# Recognizing an acidic surface on a DUF2555 protein

An antibody that approaches an acidic surface faces a problem of compensation. Carboxylates and backbone carbonyls are well solvated by water, and covering them costs energy unless the binder supplies polar partners. Nonpolar groups scattered among them need a close fit instead. The DUF2555 domain-containing protein from an unclassified Cyanobium presents such a mixture to the antibody Fv studied here.

Target sequence: MSASITPQHLEAFDEAGVAELARRLEEDDYPSPFDGLADWHLMRALAIHRPDLARPYVHLVDQEPFDED

Starting Fv, heavy and light variable domains: VH: QVQLLESGAELARPGASVKLSCKASGYTFTDYNIQWVRQRPGQGLEWIGAILIDLDETRYSQKFKGKATLTADTSSSTASMQLSSLASEDSAVYYCARSEDYIDYWGQGTSVTVSS VL: DIQMTQSPSSLSASLGGKVTITCKANQDIRKKLAWYQHKPGKGPRLLIYYADELESGISSRFSGSGSGRDYSFSISNLEPEDAATYYCLQTRKIPLTFGGGTKLEIK

Here is the predicted structure of the unmutated complex.
Amino acid sequence: MSASITPQHLEAFDEAGVAELARRLEEDDYPSPFDGLADWHLMRALAIHRPDLARPYVHLVDQEPFDED
Amino acid sequence: QVQLLESGAELARPGASVKLSCKASGYTFTDYNIQWVRQRPGQGLEWIGAILIDLDETRYSQKFKGKATLTADTSSSTASMQLSSLASEDSAVYYCARSEDYIDYWGQGTSVTVSS
Amino acid sequence: DIQMTQSPSSLSASLGGKVTITCKANQDIRKKLAWYQHKPGKGPRLLIYYADELESGISSRFSGSGSGRDYSFSISNLEPEDAATYYCLQTRKIPLTFGGGTKLEIK
Repeated sequence: MSASITPQHLEAFDEAGVAELARRLEEDDYPSPFDGLADWHLMRALAIHRPDLARPYVHLVDQEPFDED
Repeated sequence: QVQLLESGAELARPGASVKLSCKASGYTFTDYNIQWVRQRPGQGLEWIGAILIDLDETRYSQKFKGKATLTADTSSSTASMQLSSLASEDSAVYYCARSEDYIDYWGQGTSVTVSS
Repeated sequence: DIQMTQSPSSLSASLGGKVTITCKANQDIRKKLAWYQHKPGKGPRLLIYYADELESGISSRFSGSGSGRDYSFSISNLEPEDAATYYCLQTRKIPLTFGGGTKLEIK
């Protein structure tokens, strides 16, 4: 289930939540490939707006997945 | 009751554009993605692309980049596909379909006929 | 892109019989595969998702199996309304790709 990325959504993350997001991105075993795209965007937003939490995982979002536009 | 109601048949001339609509009802529109698929006469199903409504992201099959443009209007729960620079090979039935993890509901299809 | 090879392209079978259709992917799709029934003038109908899960409201005469690259779909105790074209769809990776379809005729 995709959800909008909002300041409230980003503020709700803690270290455990970001670690779980990173685990899903690394495993790349999503129910749907569109769930992977959603997680990618979420981690990318965290890397920009919550670097306190996302810094160890920025390598997971160095490249845009699937289609680069 | 989940329904995807597609717009009516289109007859167009080569070089024109058409905009197909897909009105969703019976569920929360923004909780799902919308997929677009076509079937040319005598051919199988081809995936055109998807719009991830809550992310406002689109993804296209390479074949349809530049041909199809996907949009959605959350206020009317309507997904749309514009087909540009129509040619005879664009004559087909076009389907919209809903998906979360997999495609579970389809519209009835919109016939597009391109003739000179 | 993931290529799906569906076989056979058409077949004819008798009422009460059983048919099996296959789809082969050119790479592991981890059971991210669905089967659809398509009749002229209607939208496709979901039968099986995740290779072997029966959709709610679909007869247990329909079944799916497989893993990795190789997947099968079967219809038992064929009925006249089973005449249709059947498609597999892989949802492991974007772009989504369909098999070429199998037209089933009931004789």

The prefixes H: and L: mark the antibody's heavy and light chains, and unprefixed residues belong to the target. Numbering is sequential along each chain. All structures and effects described here come from computational prediction, and none is measured.

In the starting model, CDR-H2 and CDR-L3 meet the nonpolar residues P33, F34, L37 and F66. Basic residues of the light chain face D28 and D29, while CDR-H3 lies near P31 and D35. Each variant is made from the incumbent, the best design up to that point, and compared with it.

## L:L96F

Following L:L96F, the Fv is predicted to bind about as strongly as before. The original leucine in CDR-L3 rests against F34, and phenylalanine reaches P33 as well. H:K65 also gains contact with E68. However, H:Q35 loses F34, H:L52 loses L37, and H:D54 gives up its hydrogen bond to the A3 backbone. The larger ring may simply trade some contacts for others. The starting design remains the incumbent.

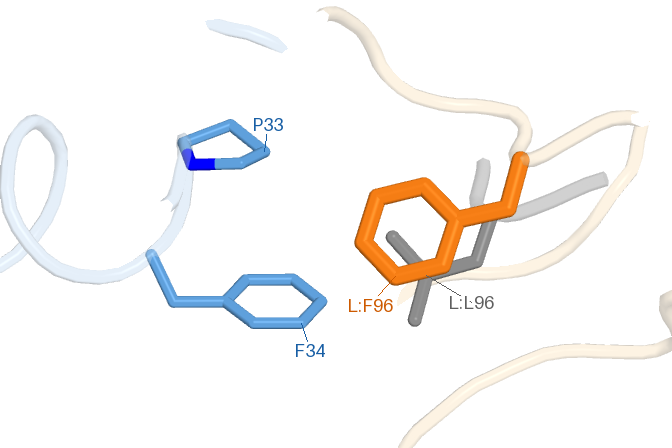
L:L96F is shown beside P33 and F34, with the old side chain in gray, the new one in orange and target residues in blue. Only one of the repeated predictions is pictured each time, with dashes for its possible hydrogen bonds; some don't hold up in repeat predictions, and the text doesn't count them.

## L:I94M + L:L96I

Judged against the incumbent, L:I94M + L:L96I confers improved predicted binding. Methionine keeps the contacts of L:I94 with P33, F34 and F66, while isoleucine at L:96 adds P33 to its contact with F34. Around them, framework residue H:W47 meets F34, L:P95 meets F66, and H:K65 forms a salt bridge with D69.

A flexible chain beside a compact, branched one plausibly fits these rings more closely, although neither change is tested alone. Both are carried forward.

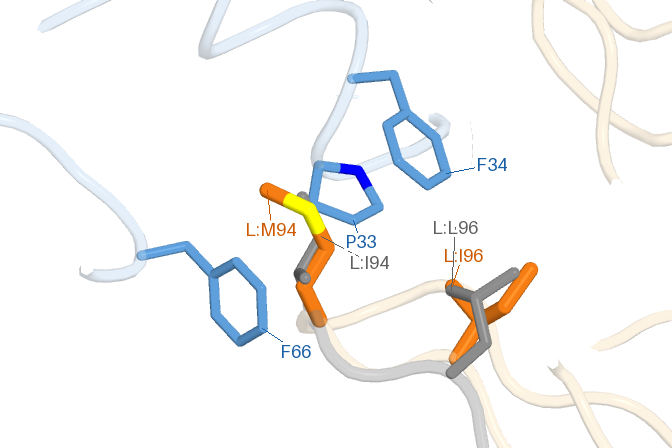
L:I94M and L:L96I are shown with P33, F34 and F66.

## H:T58Q + L:M94Y

For H:T58Q + L:M94Y, the prediction is a large reduction in binding. H:T58, in CDR-H2, has no persistent target contact, whereas L:M94 lies among P33, F34 and F66. The variant yields no reliable bound structure, so its new contacts cannot be read. A rigid tyrosine could crowd the nonpolar cluster, but an effect of the glutamine cannot be excluded. Neither change is kept.

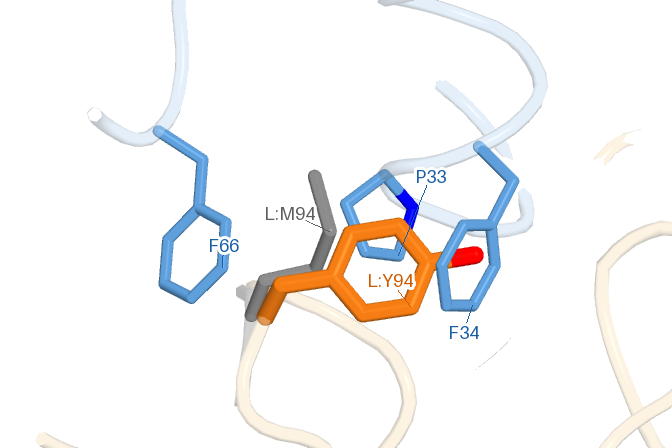
L:M94Y is shown with P33, F34 and F66, with the variant superimposed on the earlier design's pose.

## L:R92K

L:R92K likely disfavors complex formation. In the incumbent, this CDR-L3 arginine forms both a salt bridge with D28 and a hydrogen bond to its backbone. Lysine keeps only the salt bridge. L:K32 picks up a bond to the D28 backbone, but it and L:R30 lose their salt bridges with D29, and L:Y50 leaves P31.

Charge alone seems insufficient here, perhaps because the broad guanidinium group offers a hydrogen-bonding geometry that an amine cannot match. Arginine stays.

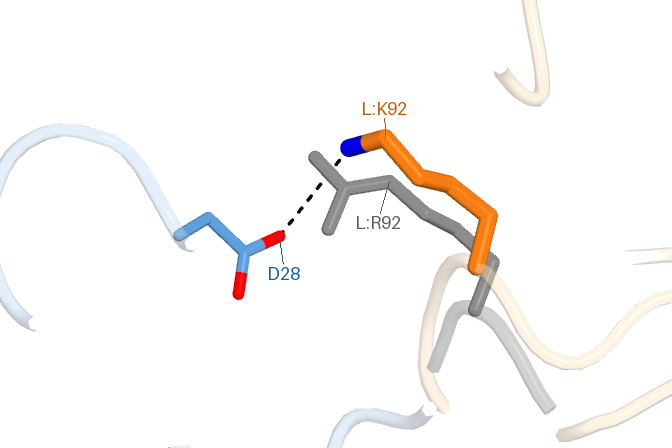
L:R92K is shown next to D28.

## L:R30G

Following L:R30G, the Fv is predicted to bind more weakly. The CDR-L1 arginine lies against D29 and pairs with its carboxylate, while glycine makes no lasting contact. The salt bridges from L:R92 to D28 and from H:K65 to D69 also disappear. Removing a partner for D29 is the simplest explanation, though glycine may also loosen the loop. The incumbent stands.

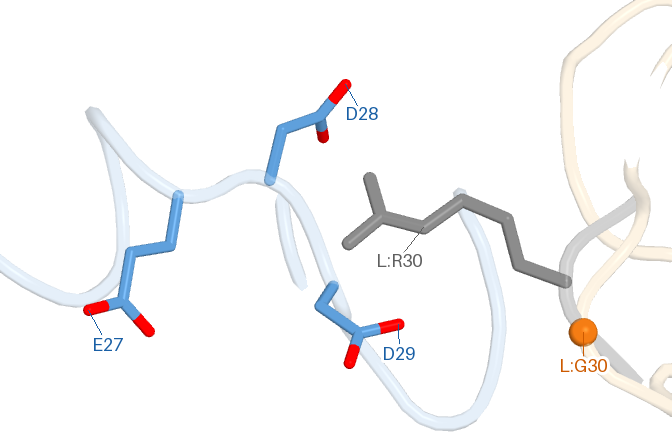
L:R30G is shown near E27, D28 and D29.

## H:R59N

Relative to the incumbent, H:R59N confers greatly diminished predicted binding. This CDR-H2 arginine does two jobs, lying against L37 and F66 while forming a salt bridge with E64. With asparagine, the model cannot settle on a dependable complex. A short, neutral amide probably supplies neither the reach nor the charge needed to span these parts of the target. The change is discarded.

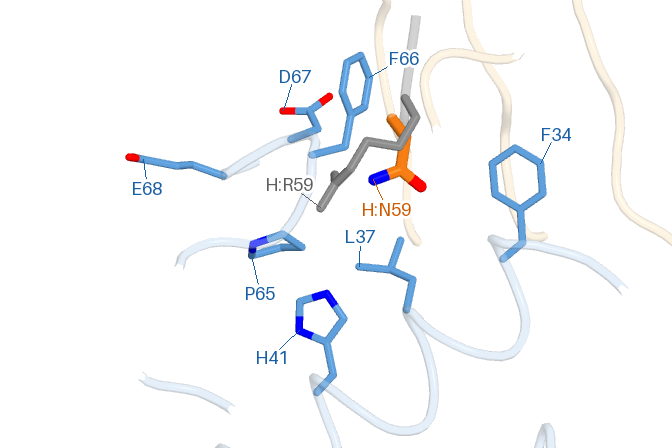
H:R59N is shown among F34, L37, H41 and the stretch from P65 to E68.

## L:R92Q

The predicted effect of L:R92Q is reduced binding. Glutamine only grazes D28 and P33, losing both the salt bridge and the backbone hydrogen bond that arginine makes with D28. L:Y50 again leaves P31, and H:L55 leaves H41. An amide can donate hydrogen bonds, but this one apparently cannot place them where arginine does. L:R92 is retained.

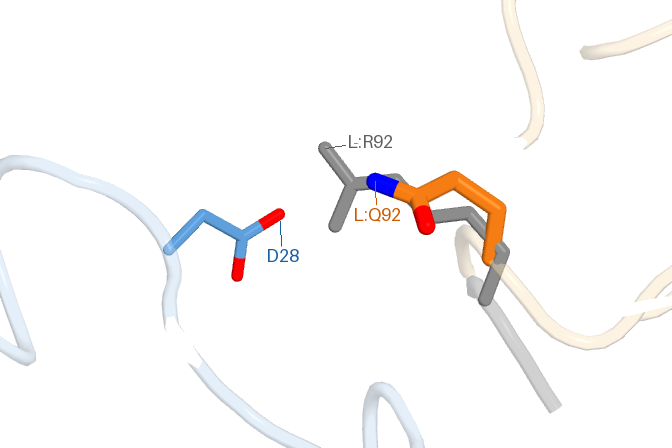
L:R92Q is shown beside D28.

## H:S99E

H:S99E likely favors complex formation. The serine in CDR-H3 has no regular partner on the target, whereas the longer glutamate reaches S32 and forms a hydrogen bond. The predicted gain comes despite the loss of the salt bridges from H:K65 to D69 and from L:R92 to D28.

Adding an acid against an acidic protein looks unpromising, but a carboxylate is a good acceptor for a serine hydroxyl, and that local match may outweigh the overall charge. This variant becomes the incumbent.

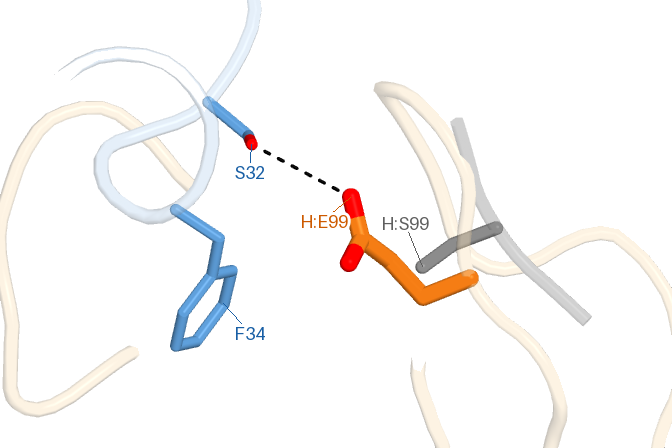
H:S99E is shown with S32 and F34.

## L:R92K in the presence of H:E99

Following L:R92K on this background, the Fv is predicted to bind more weakly. Here arginine holds D28 through the backbone hydrogen bond alone, and lysine exchanges that bond for a salt bridge. As before, L:R30 loses D29 and L:Y50 loses P31. The repetition suggests that L:R92 helps position neighboring light-chain loops, a role that an ion pair does not replace. The change is dropped.

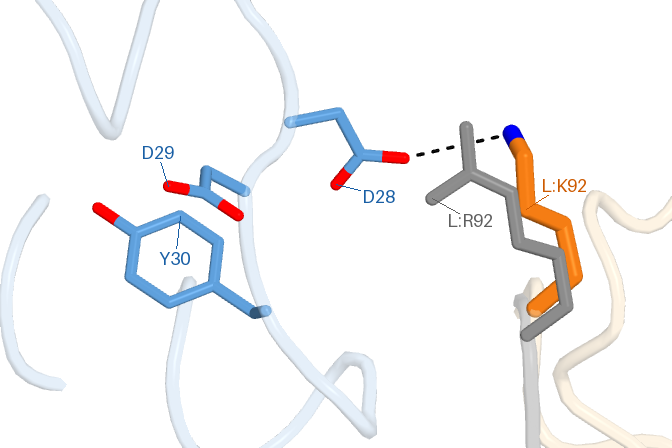
L:R92K is shown with D28, D29 and Y30.

## H:R59H

Judged against the incumbent, H:R59H confers diminished predicted binding. Arginine now touches L37, F66 and D67, pairs with E64 and hydrogen-bonds to the P65 backbone. Histidine preserves only the contacts with L37 and F66, and H:D54 also loses its bond to the S4 backbone.

The ring seems to cover the nonpolar part of arginine's role, which may explain why it fares less badly than asparagine. Being shorter and mostly neutral, it misses the polar part. Arginine is kept.

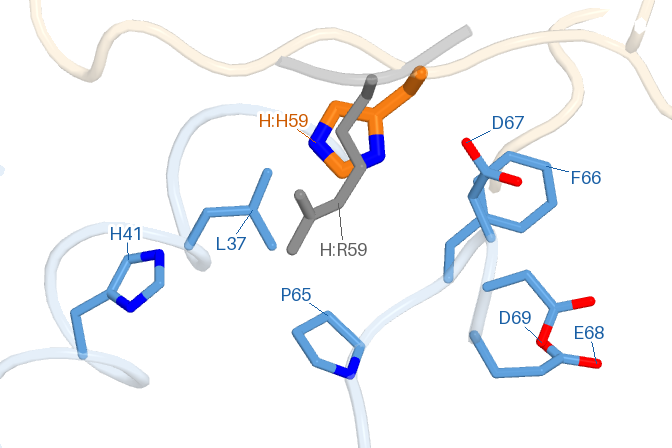
H:R59H is shown with L37, H41 and the stretch from P65 to D69.

## L:K32A + L:P95R

For L:K32A + L:P95R, the prediction is sharply reduced binding. L:K32 in CDR-L1 pairs with D29, bonds to the Y30 backbone and lies against P31, while L:P95 in CDR-L3 touches F66. No trustworthy arrangement emerges for the variant. Alanine cannot reproduce the lysine's polar contacts, and replacing proline may reshape CDR-L3, so either change or both could be responsible. Neither is carried forward.

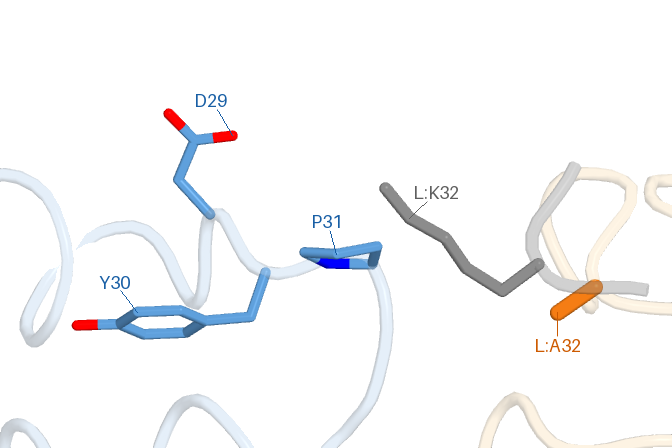
L:K32A is shown with D29, Y30 and P31.

## L:T91Q

L:T91Q likely leaves complex formation about unchanged. The CDR-L3 threonine only brushes P31, S32 and P33, whereas glutamine forms a hydrogen bond to the P31 backbone. The contacts do not explain why this brings no predicted gain, though the cost of desolvating and ordering a longer side chain could offset the bond. Threonine remains.

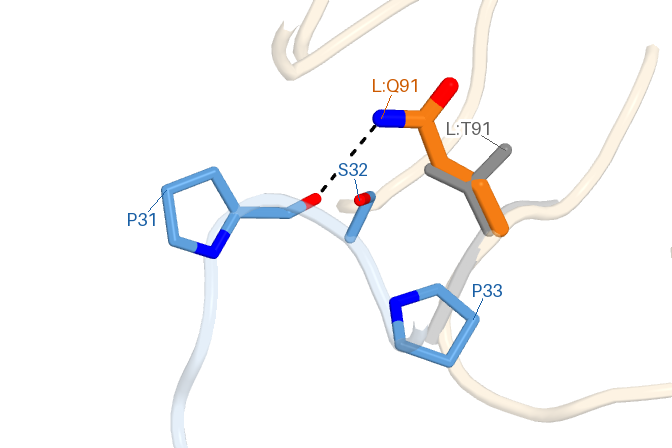
L:T91Q is shown beside P31, S32 and P33.

## L:R30Y

Following L:R30Y, the Fv is predicted to bind more weakly. Tyrosine fails to hold any target residue consistently, so arginine's close contact and salt bridge with D29 are lost. Backbone hydrogen bonds from L:K32 to Y30 and from H:D54 to S4 go too. A large side chain thus fails much as glycine does, suggesting that engagement of D29 matters more than bulk. The incumbent is unchanged.

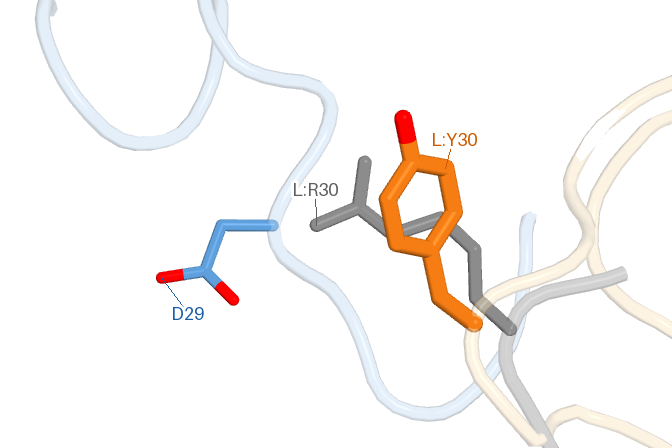
L:R30Y is shown next to D29.

## H:L55M + L:R92M

Compared with the incumbent, H:L55M + L:R92M confers diminished predicted binding. In CDR-H2, methionine keeps leucine's contact with A38 but exchanges H41 for L37. At L:92, methionine only skims D28 and P33 and cannot donate the backbone hydrogen bond. L:R30 takes up a bond to the D28 backbone, while L:K32 loses its salt bridge with D29.

The result agrees with the other replacements of L:R92, but leaves the separate effect of H:L55M unknown. Both changes are set aside.

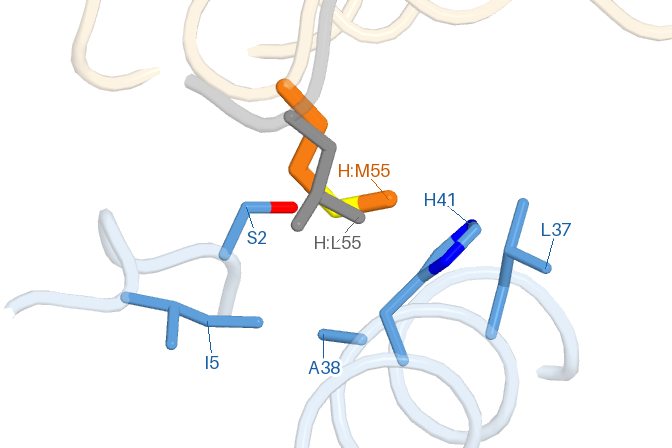
H:L55M is shown with S2, I5, L37, A38 and H41.

## L:R30H

The prediction for L:R30H is essentially no effect on binding. Histidine replaces arginine's salt bridge to D29 with a hydrogen bond, and H:K65 gains a bond to the D67 backbone. Taken with glycine and tyrosine, this suggests that the position needs a donor that actually reaches D29, and that a full positive charge may be optional. With no advantage to histidine, arginine stays.

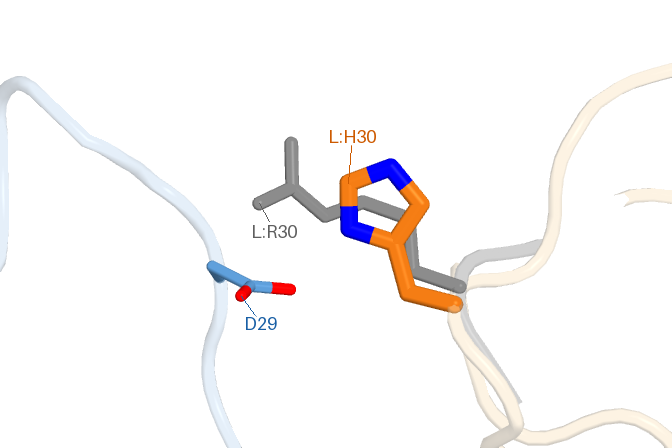
L:R30H is shown beside D29.

## H:L55Y + H:R59Y

H:L55Y + H:R59Y likely disfavors complex formation. H:Y55 keeps A38, gives up H41, touches I5 and bonds to the A3 backbone. H:Y59 keeps L37 and F66 and forms hydrogen bonds with H41 and E68, but loses arginine's links to E64, P65 and D67.

A well-connected interface can therefore still rank lower. The missing E64 salt bridge would fit the histidine result, although the two tyrosines cannot be judged separately. Neither is adopted.

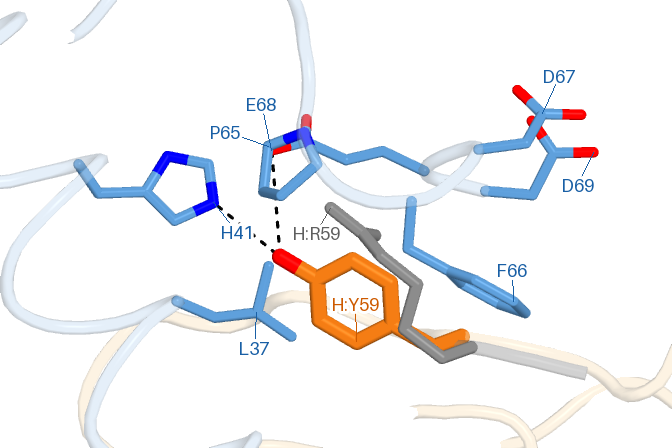
H:R59Y is shown with L37, H41 and the stretch from P65 to D69.

## H:D101S + L:K93R

Following H:D101S + L:K93R, the Fv is predicted to bind more strongly. H:D101 in CDR-H3 lies against P31 with its negative charge close to D35. Serine keeps the P31 contact and turns the likely repulsion into a hydrogen bond with D35. In CDR-L3, L:K93 makes only glancing contact with P33, whereas arginine forms a salt bridge with D28.

Nearby, L:K32 loses its bond to the Y30 backbone but settles against D29, and L:T91 meets S32. Both changes suit the local charge, so the credit cannot be assigned to either. Both are kept.

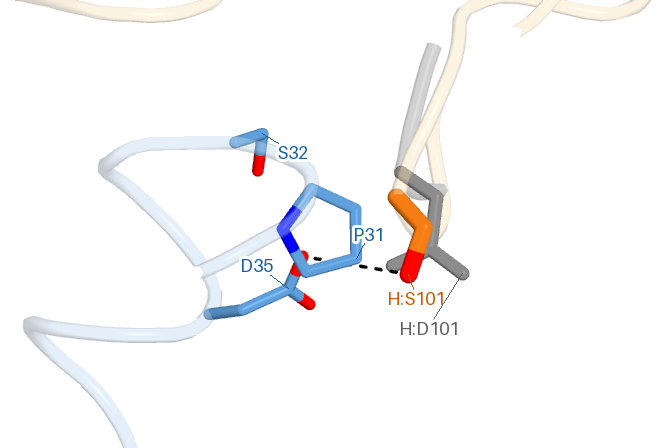
H:D101S is shown with P31, S32 and D35.

## The resulting Fv

The best design overall carries H:S99E + H:D101S + L:K93R + L:I94M + L:L96I. Its predicted binding is far better than that of the starting Fv, although the modelled interface is only moderately certain.

Final sequences: VH: QVQLLESGAELARPGASVKLSCKASGYTFTDYNIQWVRQRPGQGLEWIGAILIDLDETRYSQKFKGKATLTADTSSSTASMQLSSLASEDSAVYYCAREESYIDYWGQGTSVTVSS VL: DIQMTQSPSSLSASLGGKVTITCKANQDIRKKLAWYQHKPGKGPRLLIYYADELESGISSRFSGSGSGRDYSFSISNLEPEDAATYYCLQTRRMPITFGGGTKLEIK

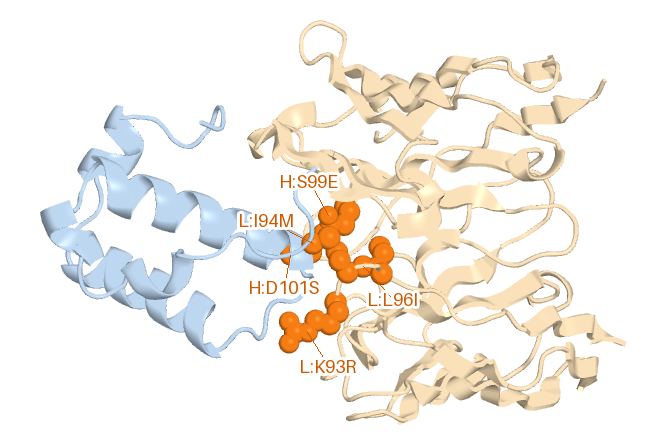
The whole final complex is shown with the target in pale blue, the binder in pale orange and the side chains that differ from the start as orange spheres.

## What the target asks of a binder

The predictions favor a close nonpolar fit around P33, F34 and F66. L:M94 and L:I96 provide it together, supported by L:P95, H:W47, H:A50 and H:L52. Aromatic replacements offer no predicted benefit: phenylalanine at L:96 is neutral, and the variant with tyrosine at L:94 fares very poorly.

Around the acidic residues, the predictions favor well-placed donors. Arginine is preferred at H:59, where it spans L37, F66 and E64, and at L:92, where it bonds to the D28 backbone. D29 needs a partner at L:30, either arginine or histidine. L:K32 beside D29 and L:R93 beside D28 also belong to the favored set, though both are assessed only in paired changes.

In CDR-H3, the favored arrangement is an acceptor for S32 at H:99 and a small, neutral donor for D35 at H:101. H:E99 and H:E100 still sit near D35, and the cost of that proximity is untested. On these predictions, a designer should avoid replacing the arginines at H:59 and L:92, leaving D29 without its partners, or assuming that an added contact improves binding.